# Side-chain swaps in a minibinder against an MBL fold metallo-hydrolase

The starting design was a 74-residue minibinder modelled against an MBL fold metallo-hydrolase from Actinomycetes. All structures and binding effects described here were computed, and none was tested experimentally.

Target sequence: MTNNSDTTSTESASGIHRISTYVPDGPPGGITFNQFVVMGDEPLLFHTGTRRLFASVRDAVADVVDPASIRWISSGHASRPDEYGALNEWEALAPSATATHGWTGCFVCLDDMSTRPPRPLADGEVIDVGGHHLRWIDTPHVPGPWEAGVLFDETTKTLFCGDLFARTGPAAATTTDSITDAAIAHDVLMHGHAYTNNTGPTLRRLAALEPQRLALMHGPTFVGDGAAELEALANYFDDRLAVA

Starting binder sequence: MSKKEEAIALAEEIIKLAAAVLNGEKEKAPELDRVWLEFFSLIKANSDPANPDFFFFKQTFRTILRLYHYTVTQ

The predicted pose of the binder on its target:
């Protein structure tokens, strides 16, 4: 029996379900591992969770949609085990499931990881899952590494941040409180965000999308002025670069 | 110039610029970024698996990507 009653699901926006597991081990205060299911005729799973969490995540997804119907599997990175760590398990469970990611991630990572050919996405390319239009945006080295990117749901104005704004601790499913100070504290402690000459400009490009929700892979979903949060984070990295 | 020769030339320029940036010449970072984008575009345009030079482009890209990543995250 692989049931894990610690894994929960919450509809965090219309047709978007946050799957969350709080793991008390690791960093001080523990950390949440989140996945998102975007509902539609061709459902998308954003992050797989670690291989160890596969059964718990699968069971939580089953409360929302038939897990075998998952059509797309994506993530912001391919560098941590909670991003694509259960990719092959999901590919075995869902006969049509296809990894989809920016071209770099497909070329250097997923081509050798997936059991089916991945679908590369160009910068700005939209995938329609039947009810949500999901725009892939390349964010190389932001937060890091080279294959980094984000998905933006134009339907709900939800940005799937990957590891942007990552924080430790337990988290409510949603918050209207600012998430930027916690993200900065995490970065100071853990060096969880890389920065480059392009970090600030990239975050400001994301701010220009005016997201109403920031869906974190570690932490709560922020509901509110996502552009202000992204601009504040960009200013932090600009300040760090100026003294480096 | 063949596409392989172009890729080698851009790779060599990236190596030179990355070494300069890592040695403290931070003002060269914008030029490094520009040459990187040119290299990225060239590799992508030549990344069809049917290309007889596919593995050359893939291996060259992986090597230079790691150098660029290390350099820009310092």
């Amino acid at each position: 029996m692989t049931n894990n009653s610690d894994t929960t699901s919450t509809e965090s926006a219309s047709g978007i379900h946050r799957i969350s597991t709080y793991v008390p081990d690791g960093p001080p205060g523990g950390i949440t591992f989140n996945q998102f299911v975007v509902m539609g005729d061709e459902p998308l799973l954003f992050h797989t969770g670690t291989r160890r969490l596969f059964a718990s995540v699968r069971d939580a997804v089953a409360d929302v949609v038939d897990p075998a119907s998952i059509r797309w599997i994506s993530s912001g990175h391919a560098s941590r085990p909670d991003e694509y760590g259960a990719l092959n398990e999901w590919e075995a469970l869902a006969p049509s499931a296809t990894a989809t990611h920016g071209w770099t991630g497909c070329f250097v990572c997923l081509d050798d990881m997936s059991t089916r050919p991945p679908r590369p996405l160009a910068d700005g390319e939209v995938i329609d899952v039947g009810g949500h239009h999901l725009r892939w945006i390349d964010t190389p080295h932001v937060p890091g590494p080279w294959e980094a990117g984000v998905l933006f749901d134009e339907t709900t104005k939800t940005l799937f941040c990957g590891d942007l704004f990552a924080r430790t601790g337990p988290a409510a499913a949603t918050t209207t409180d600012s998430i930027t100070d916690a993200a900065i504290a995490h970065d100071v402690l853990m060096h969880g965000h890389a920065y480059t000459n392009n970090t600030g400009p990239t975050l400001r490009r994301l701010a220009a999308l005016e997201p109403q929700r920031l869906a974190l892979m570690h932490g709560p979903t922020f509901v509110g002025d996502g552009a202000a949060e992204l601009e504040a984070l960009a200013n932090y990295f600009d300040d760090r670069l100026a003294v480096a | 110039m063949s596409k392989k020769e172009e890729a080698i030339a851009l790779a060599e320029e990236i190596i030179k610029l990355a070494a300069a940036v890592l040695n403290g010449e931070k003002e060269k970072a914008p030029e490094l970024d520009r040459v990187w984008l040119e290299f990225f575009s060239l590799i992508k345009a030549n990344s069809d698996p049917a290309n007889p030079d596919f593995f050359f482009f893939k291996q060259t890209f992986r090597t230079i990507l790691r150098l660029y990543h290390y350099t820009v995250t310092q």

The binder lay against the target mainly through helix 3. Its Phe54, Lys58, Phe61 and Arg62 met a helical patch comprising target Trp103, Thr104, Phe107, Val108, Asp111 and Asp112. The far end of helix 3 reached target loops bearing His141, Trp146 and Thr196, while helix 2 leaned on Trp103. Throughout, residues numbered above 100 belong to the target and the rest to the binder.

## Asp33His and Leu65Gln

In the starting binder, Asp33 grazed target Asn197 and Asn198, while Leu65 rested against Val108 and Trp146. With both swapped, the starting design was predicted to remain much the better binder.

The variant found no reliable pose. Placing a polar glutamine against two hydrophobic side chains may have been costly, although His33 could also have contributed.

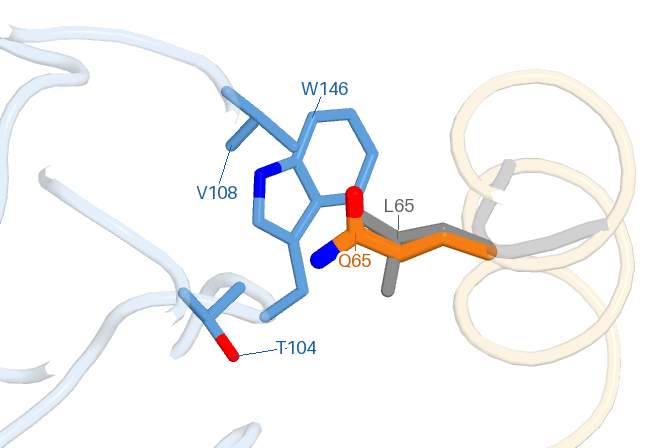
Leu65Gln laid onto the earlier pose near target Thr104, Val108 and Trp146, with the old side chain gray, the new one orange and target residues blue. These views use one predicted model apiece and draw its polar contacts as dashes; a bond that most other predictions lack is treated as absent in the text.

## Tyr68His and Val72Ile

Late in helix 3, Tyr68 touched target His141, and Val72 touched His141 and Thr196. The variant's predicted affinity increased, making it the best design so far.

His68 made no lasting contact, Ile72 kept valine's partners, and Lys58 gained a hydrogen bond to the backbone of target Phe107. Isoleucine's extra carbon may have filled the space better, but neither swap was tried alone.

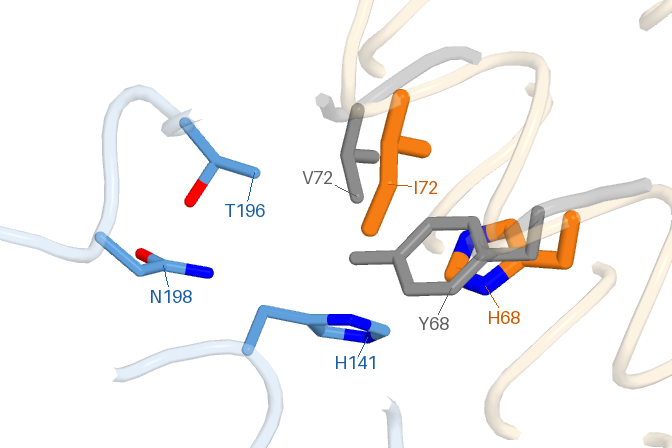
Val72Ile and Tyr68His with target His141, Thr196 and Asn198.

## Phe40Leu

Phe40, on helix 2, lay against target Trp103. The binder with Phe40Leu was expected to bind less avidly than the best design so far, so phenylalanine stayed.

Leu40 still reached Trp103, but Lys58 lost its hydrogen bond to Phe107. In this design, a flat ring may have suited the tryptophan better than a branched chain did.

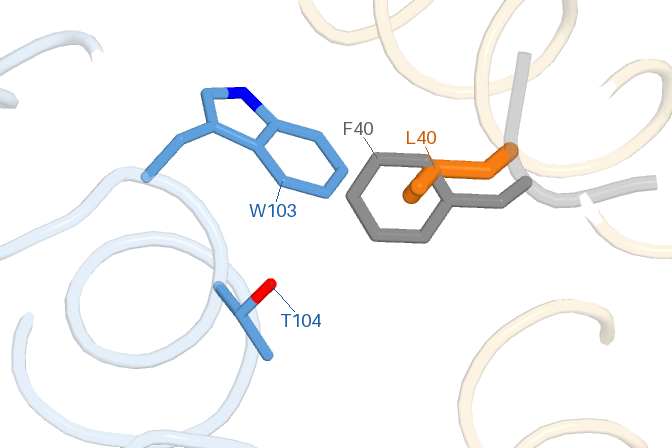
Phe40Leu beside target Trp103 and Thr104.

## Lys58Met and Arg62Asn

On helix 3, Lys58 formed salt bridges with target Asp111 and Asp112, and Arg62 with Asp112. They also touched Phe107 and Val108, respectively, and hydrogen-bonded to those residues' backbones. The swaps greatly weakened predicted binding and were dropped.

No dependable pose emerged. Both replacements were neutral, which probably left the target's aspartates without charge partners.

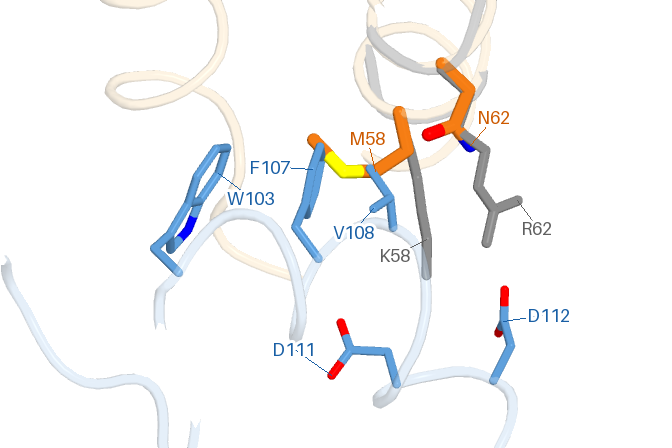
Lys58Met and Arg62Asn laid onto the earlier pose, with target Trp103, Phe107, Val108, Asp111 and Asp112.

## Trp36Val and Phe54Tyr

Trp36, on helix 2, had no consistent target contact, while Phe54, on helix 3, leaned on target Phe107. When these swaps went in, predicted affinity rose, and both were carried forward.

Tyr54 stayed on Phe107. Val36, Phe40 and His68 now met target Trp146, with His68 hydrogen-bonding to it. Arg66 and His69 let go of that tryptophan, and Lys58 lost its bridge to Asp111. Removing bulk at position 36 may have let the binder settle around Trp146, though Tyr54 could share the credit.

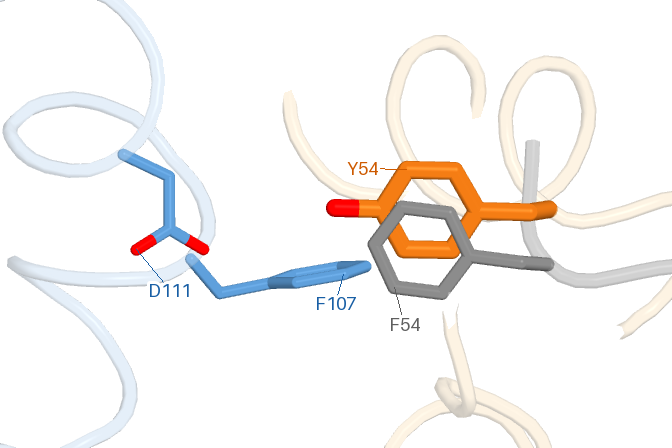
Phe54Tyr near target Phe107 and Asp111.

## Phe61Tyr and Ile72Leu

Phe61, midway along helix 3, sat among target Trp103, Thr104, Phe107 and Val108, and Ile72 touched His141 and Thr196. Against this variant, the best design so far was predicted to bind far better, and it stood.

Both new residues kept those neighbours. Tyr61 added a hydrogen bond to Thr104 and Leu72 a backbone-to-backbone one with Tyr195, while Lys58 lost its bond to Phe107. Burying a hydroxyl can cost more than a hydrogen bond repays, which may have happened here, although leucine's different branching could also have mattered.

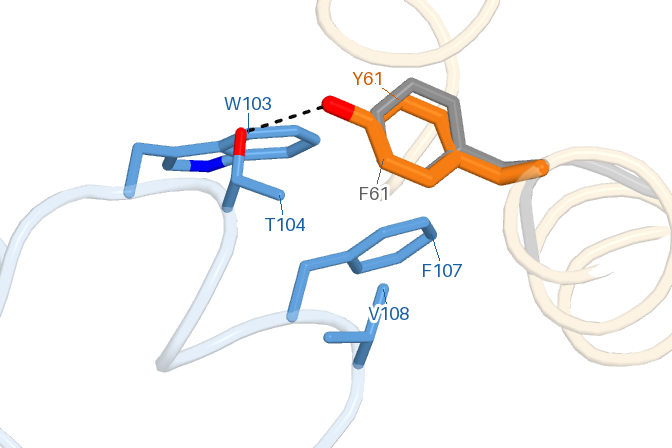
Phe61Tyr among target Trp103, Thr104, Phe107 and Val108.

## Phe40Val and Phe61Ile

Phe40 lay against target Trp146, and Phe61 occupied the helical patch. The variant's computed affinity was roughly maintained, and the swaps were not adopted.

Val40 still touched Trp146, while Ile61 kept only Trp103 and Phe107. The salt bridge from Lys58 moved from Asp112 to Asp111. Apparently, smaller hydrophobic side chains could together stand in for both rings in this design.

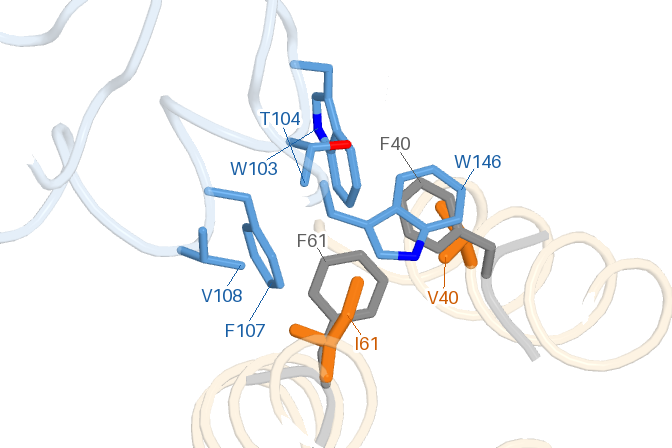
Phe61Ile and Phe40Val with target Trp103, Thr104, Phe107, Val108 and Trp146.

## Tyr54Phe and Arg62Glu

Tyr54 touched target Phe107, while Arg62 held Val108 and paired with Asp112. The binder with these swaps was expected to bind far less avidly than the best design so far and was set aside.

It could not be placed with confidence. Phenylalanine had been tolerated at position 54 earlier, so the likelier cause was Glu62, which put a negative charge opposite Asp112.

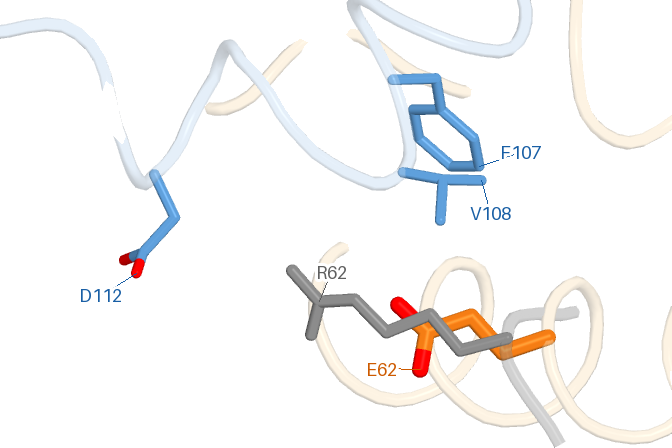
Arg62Glu near target Phe107, Val108 and Asp112.

## Phe61Leu

Phe61 still contacted target Trp103, Thr104, Phe107 and Val108. Phe61Leu strengthened modelled binding, giving a new best design so far.

Leu61 kept the hydrophobic partners and gave up Thr104, while Lys58 switched its bridge from Asp112 to Asp111. Leucine may have fitted with less crowding than a ring while still reaching Val108, which isoleucine had missed.

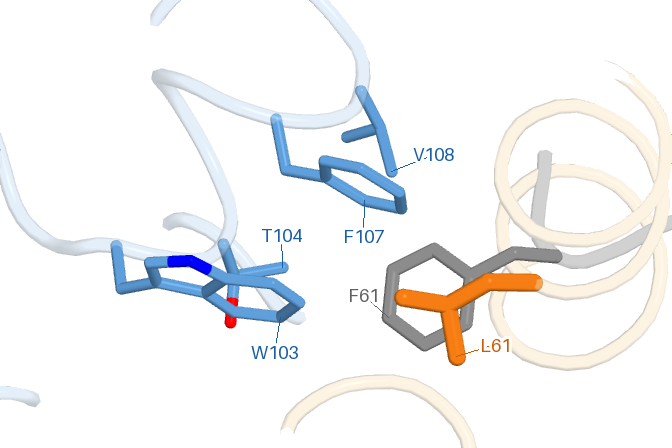
Phe61Leu among target Trp103, Thr104, Phe107 and Val108.

## His68Asp

His68 rested against target Trp146 and hydrogen-bonded to it. When aspartate took its place, predicted affinity fell sharply, so histidine stayed.

Asp68 found no stable partner, and the binder shifted. His69 lost its hold on target His141, and Phe40 left Trp103. New contacts from Lys58 to Asp112 and from Leu65 to Val108 evidently did not compensate. A short, charged side chain probably could not replace histidine's ring against the tryptophan.

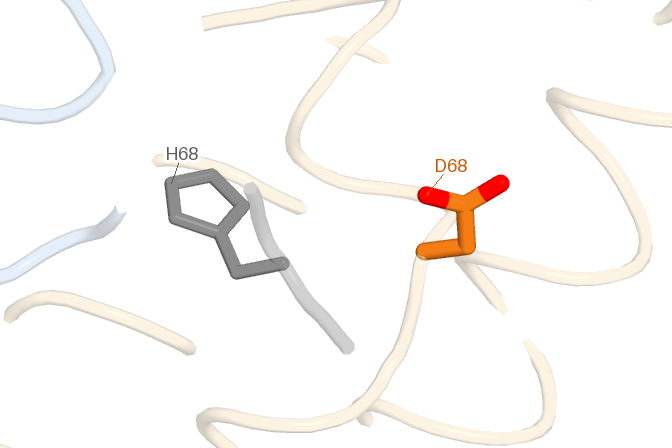
His68Asp, with the old binder laid onto the new pose.

## Leu65Tyr and His68Phe

Leu65 and His68, a helical turn apart, both touched target Trp146. The best design so far was predicted to outperform this variant by a wide margin and was retained.

The variant's placement was uncertain. Phenylalanine could not supply histidine's hydrogen bond, and tyrosine may have crowded Trp146, so either swap could have been responsible.

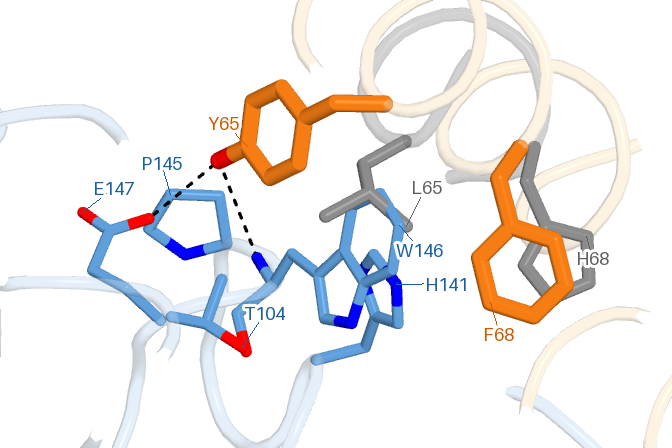
Leu65Tyr and His68Phe near target Thr104, His141, Pro145, Trp146 and Glu147.

## Ser47Tyr and Tyr54Leu

Ser47, in the loop between helices 2 and 3, touched target Phe107, as did Tyr54. The variant's predicted affinity decreased, and neither swap was kept.

Both new residues contacted Phe107, and Tyr47 also reached Trp103. Elsewhere, Leu37 met target Trp146, His69 met Gly144, and Ile72 met Ala194. These added contacts did not explain the decline.

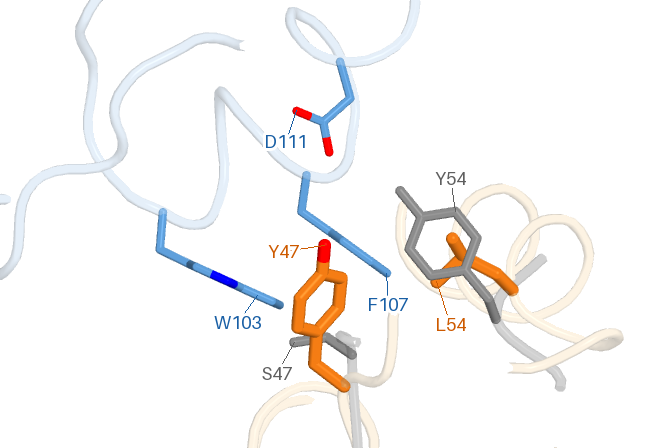
Ser47Tyr and Tyr54Leu with target Trp103, Phe107 and Asp111.

## Phe57Met

Phe57, on helix 3, only brushed target Phe107. The binder with Phe57Met was expected to bind about as avidly as the best design so far, which stayed unchanged.

Met57 was just as peripheral, although Lys58 regained its bridge to Asp112. Exchanging hydrophobic side chains at this edge seemed to matter little.

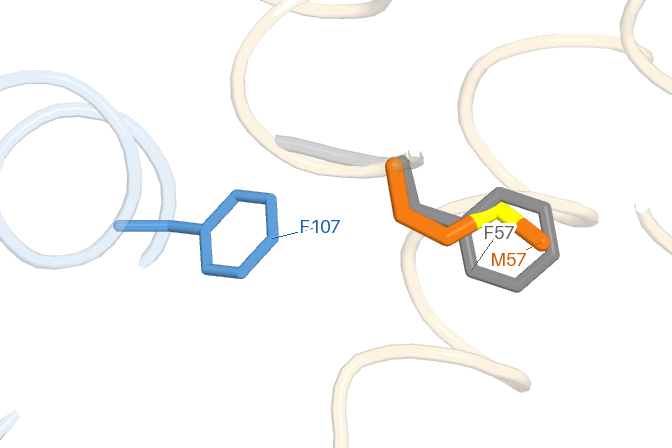
Phe57Met beside target Phe107.

## Phe40His and Ser47Ala

By now, Phe40 touched target Trp103, Thr104 and Trp146, and Ser47 still touched Phe107. Together the swaps strengthened predicted binding, and both were carried forward.

His40 stayed against both tryptophans and hydrogen-bonded to Thr104, while Ala47 met Trp103 and Phe107. Leu37 also reached Trp146, and His69 hydrogen-bonded to the backbone of Gly144. Histidine plausibly offered a flat ring with a polar edge for the threonine, and alanine a small nonpolar surface for the aromatic rings. Their contributions were not separated.

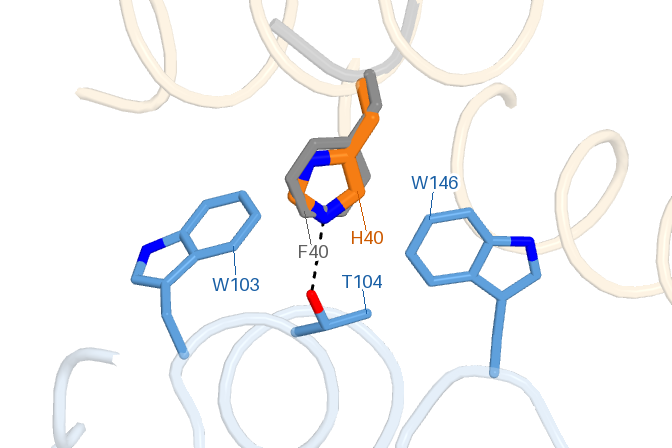
Phe40His among target Trp103, Thr104 and Trp146.

## Lys44Leu and Phe57Trp

Lys44, on helix 2, lay along target Trp103, and Phe57 skimmed Phe107. With these swaps in the binder, computed affinity fell steeply, and they were discarded.

No convincing pose was found. Lysine's long chain and positive tip can both favor a tryptophan ring, so leucine may have been a poor substitute. Bulky Trp57 might also have disturbed nearby packing.

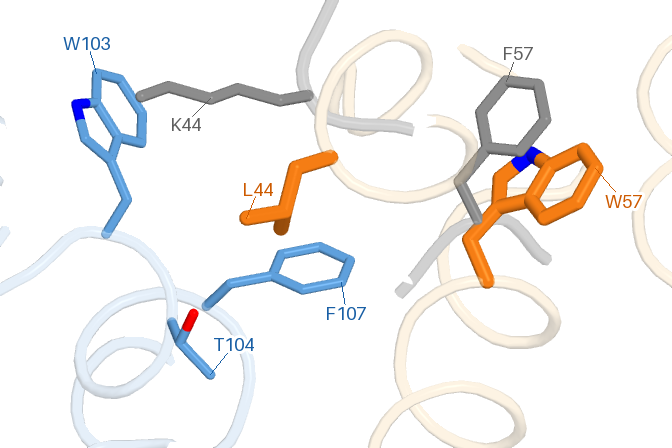
Lys44Leu and Phe57Trp near target Trp103, Thr104 and Phe107.

## Lys58Tyr and Arg62Met

Lys58 and Arg62 paired with target Asp111 and Asp112, respectively, and hydrogen-bonded to the backbones of Phe107 and Val108. Against this variant, the best design so far was predicted to remain by far the stronger binder and was kept.

The variant had no well-defined pose. Tyrosine and methionine offered packing surface but no positive charge, again suggesting that this acidic spot needed basic partners.

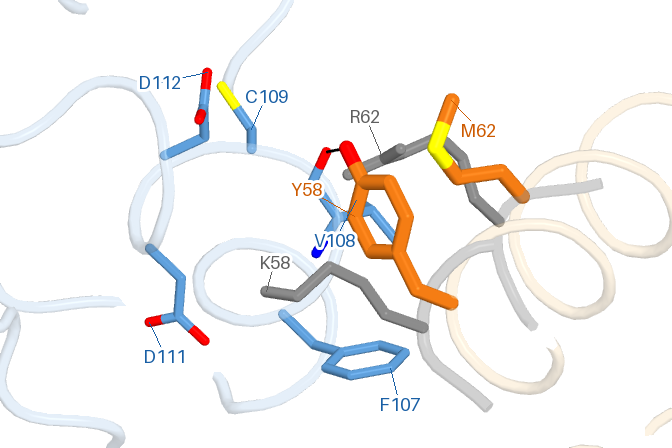
Lys58Tyr and Arg62Met with target Phe107, Val108, Cys109, Asp111 and Asp112.

## The final design

The best design overall carried Trp36Val, Phe40His, Ser47Ala, Phe54Tyr, Phe61Leu, Tyr68His and Val72Ile. It was predicted to bind far better than the starting design, through a confidently modelled interface.

Final binder sequence: MSKKEEAIALAEEIIKLAAAVLNGEKEKAPELDRVVLEFHSLIKANADPANPDYFFFKQTLRTILRLHHYTITQ

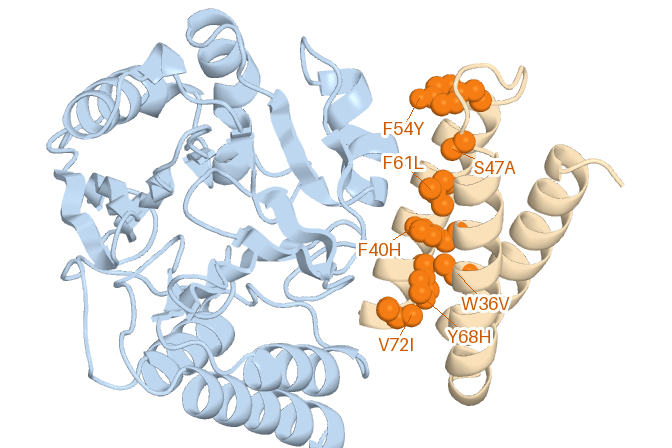
The final complex, with the target pale blue, the binder pale orange and side chains that differ from the start as orange spheres.

## What this target wants from a binder

At the target's helical patch, the predictions favored a hydrophobic centre bordered by positive charge. Binder Leu61 sat against Trp103, Phe107 and Val108, with Ile43, Lys44, Ala47 and Tyr54 around the two rings. Lys58 and Arg62 engaged both the target's aspartates and its backbone.

Around target Trp146, they favored aliphatic side chains at binder positions 36, 37 and 65, and rings able to hydrogen-bond at 40 and 68. His40 spanned both tryptophans while bonding to Thor104. Farther along the target's loops, binder His69 bonded to His141 and Gly144, Ile72 covered His141 and Thr196, and Thr73 touched Ala194.

The predictions argued most directly against aspartate at 68 and against removing the positive charges at 58 and 62. Leucine at 40 also lost ground in the design where it was tried. Paired swaps cast less certain doubt on glutamate at 62, tyrosine at 61, glutamine or tyrosine at 65, and Leu44 combined with Trp57. Extra contacts alone did not guarantee stronger predicted binding.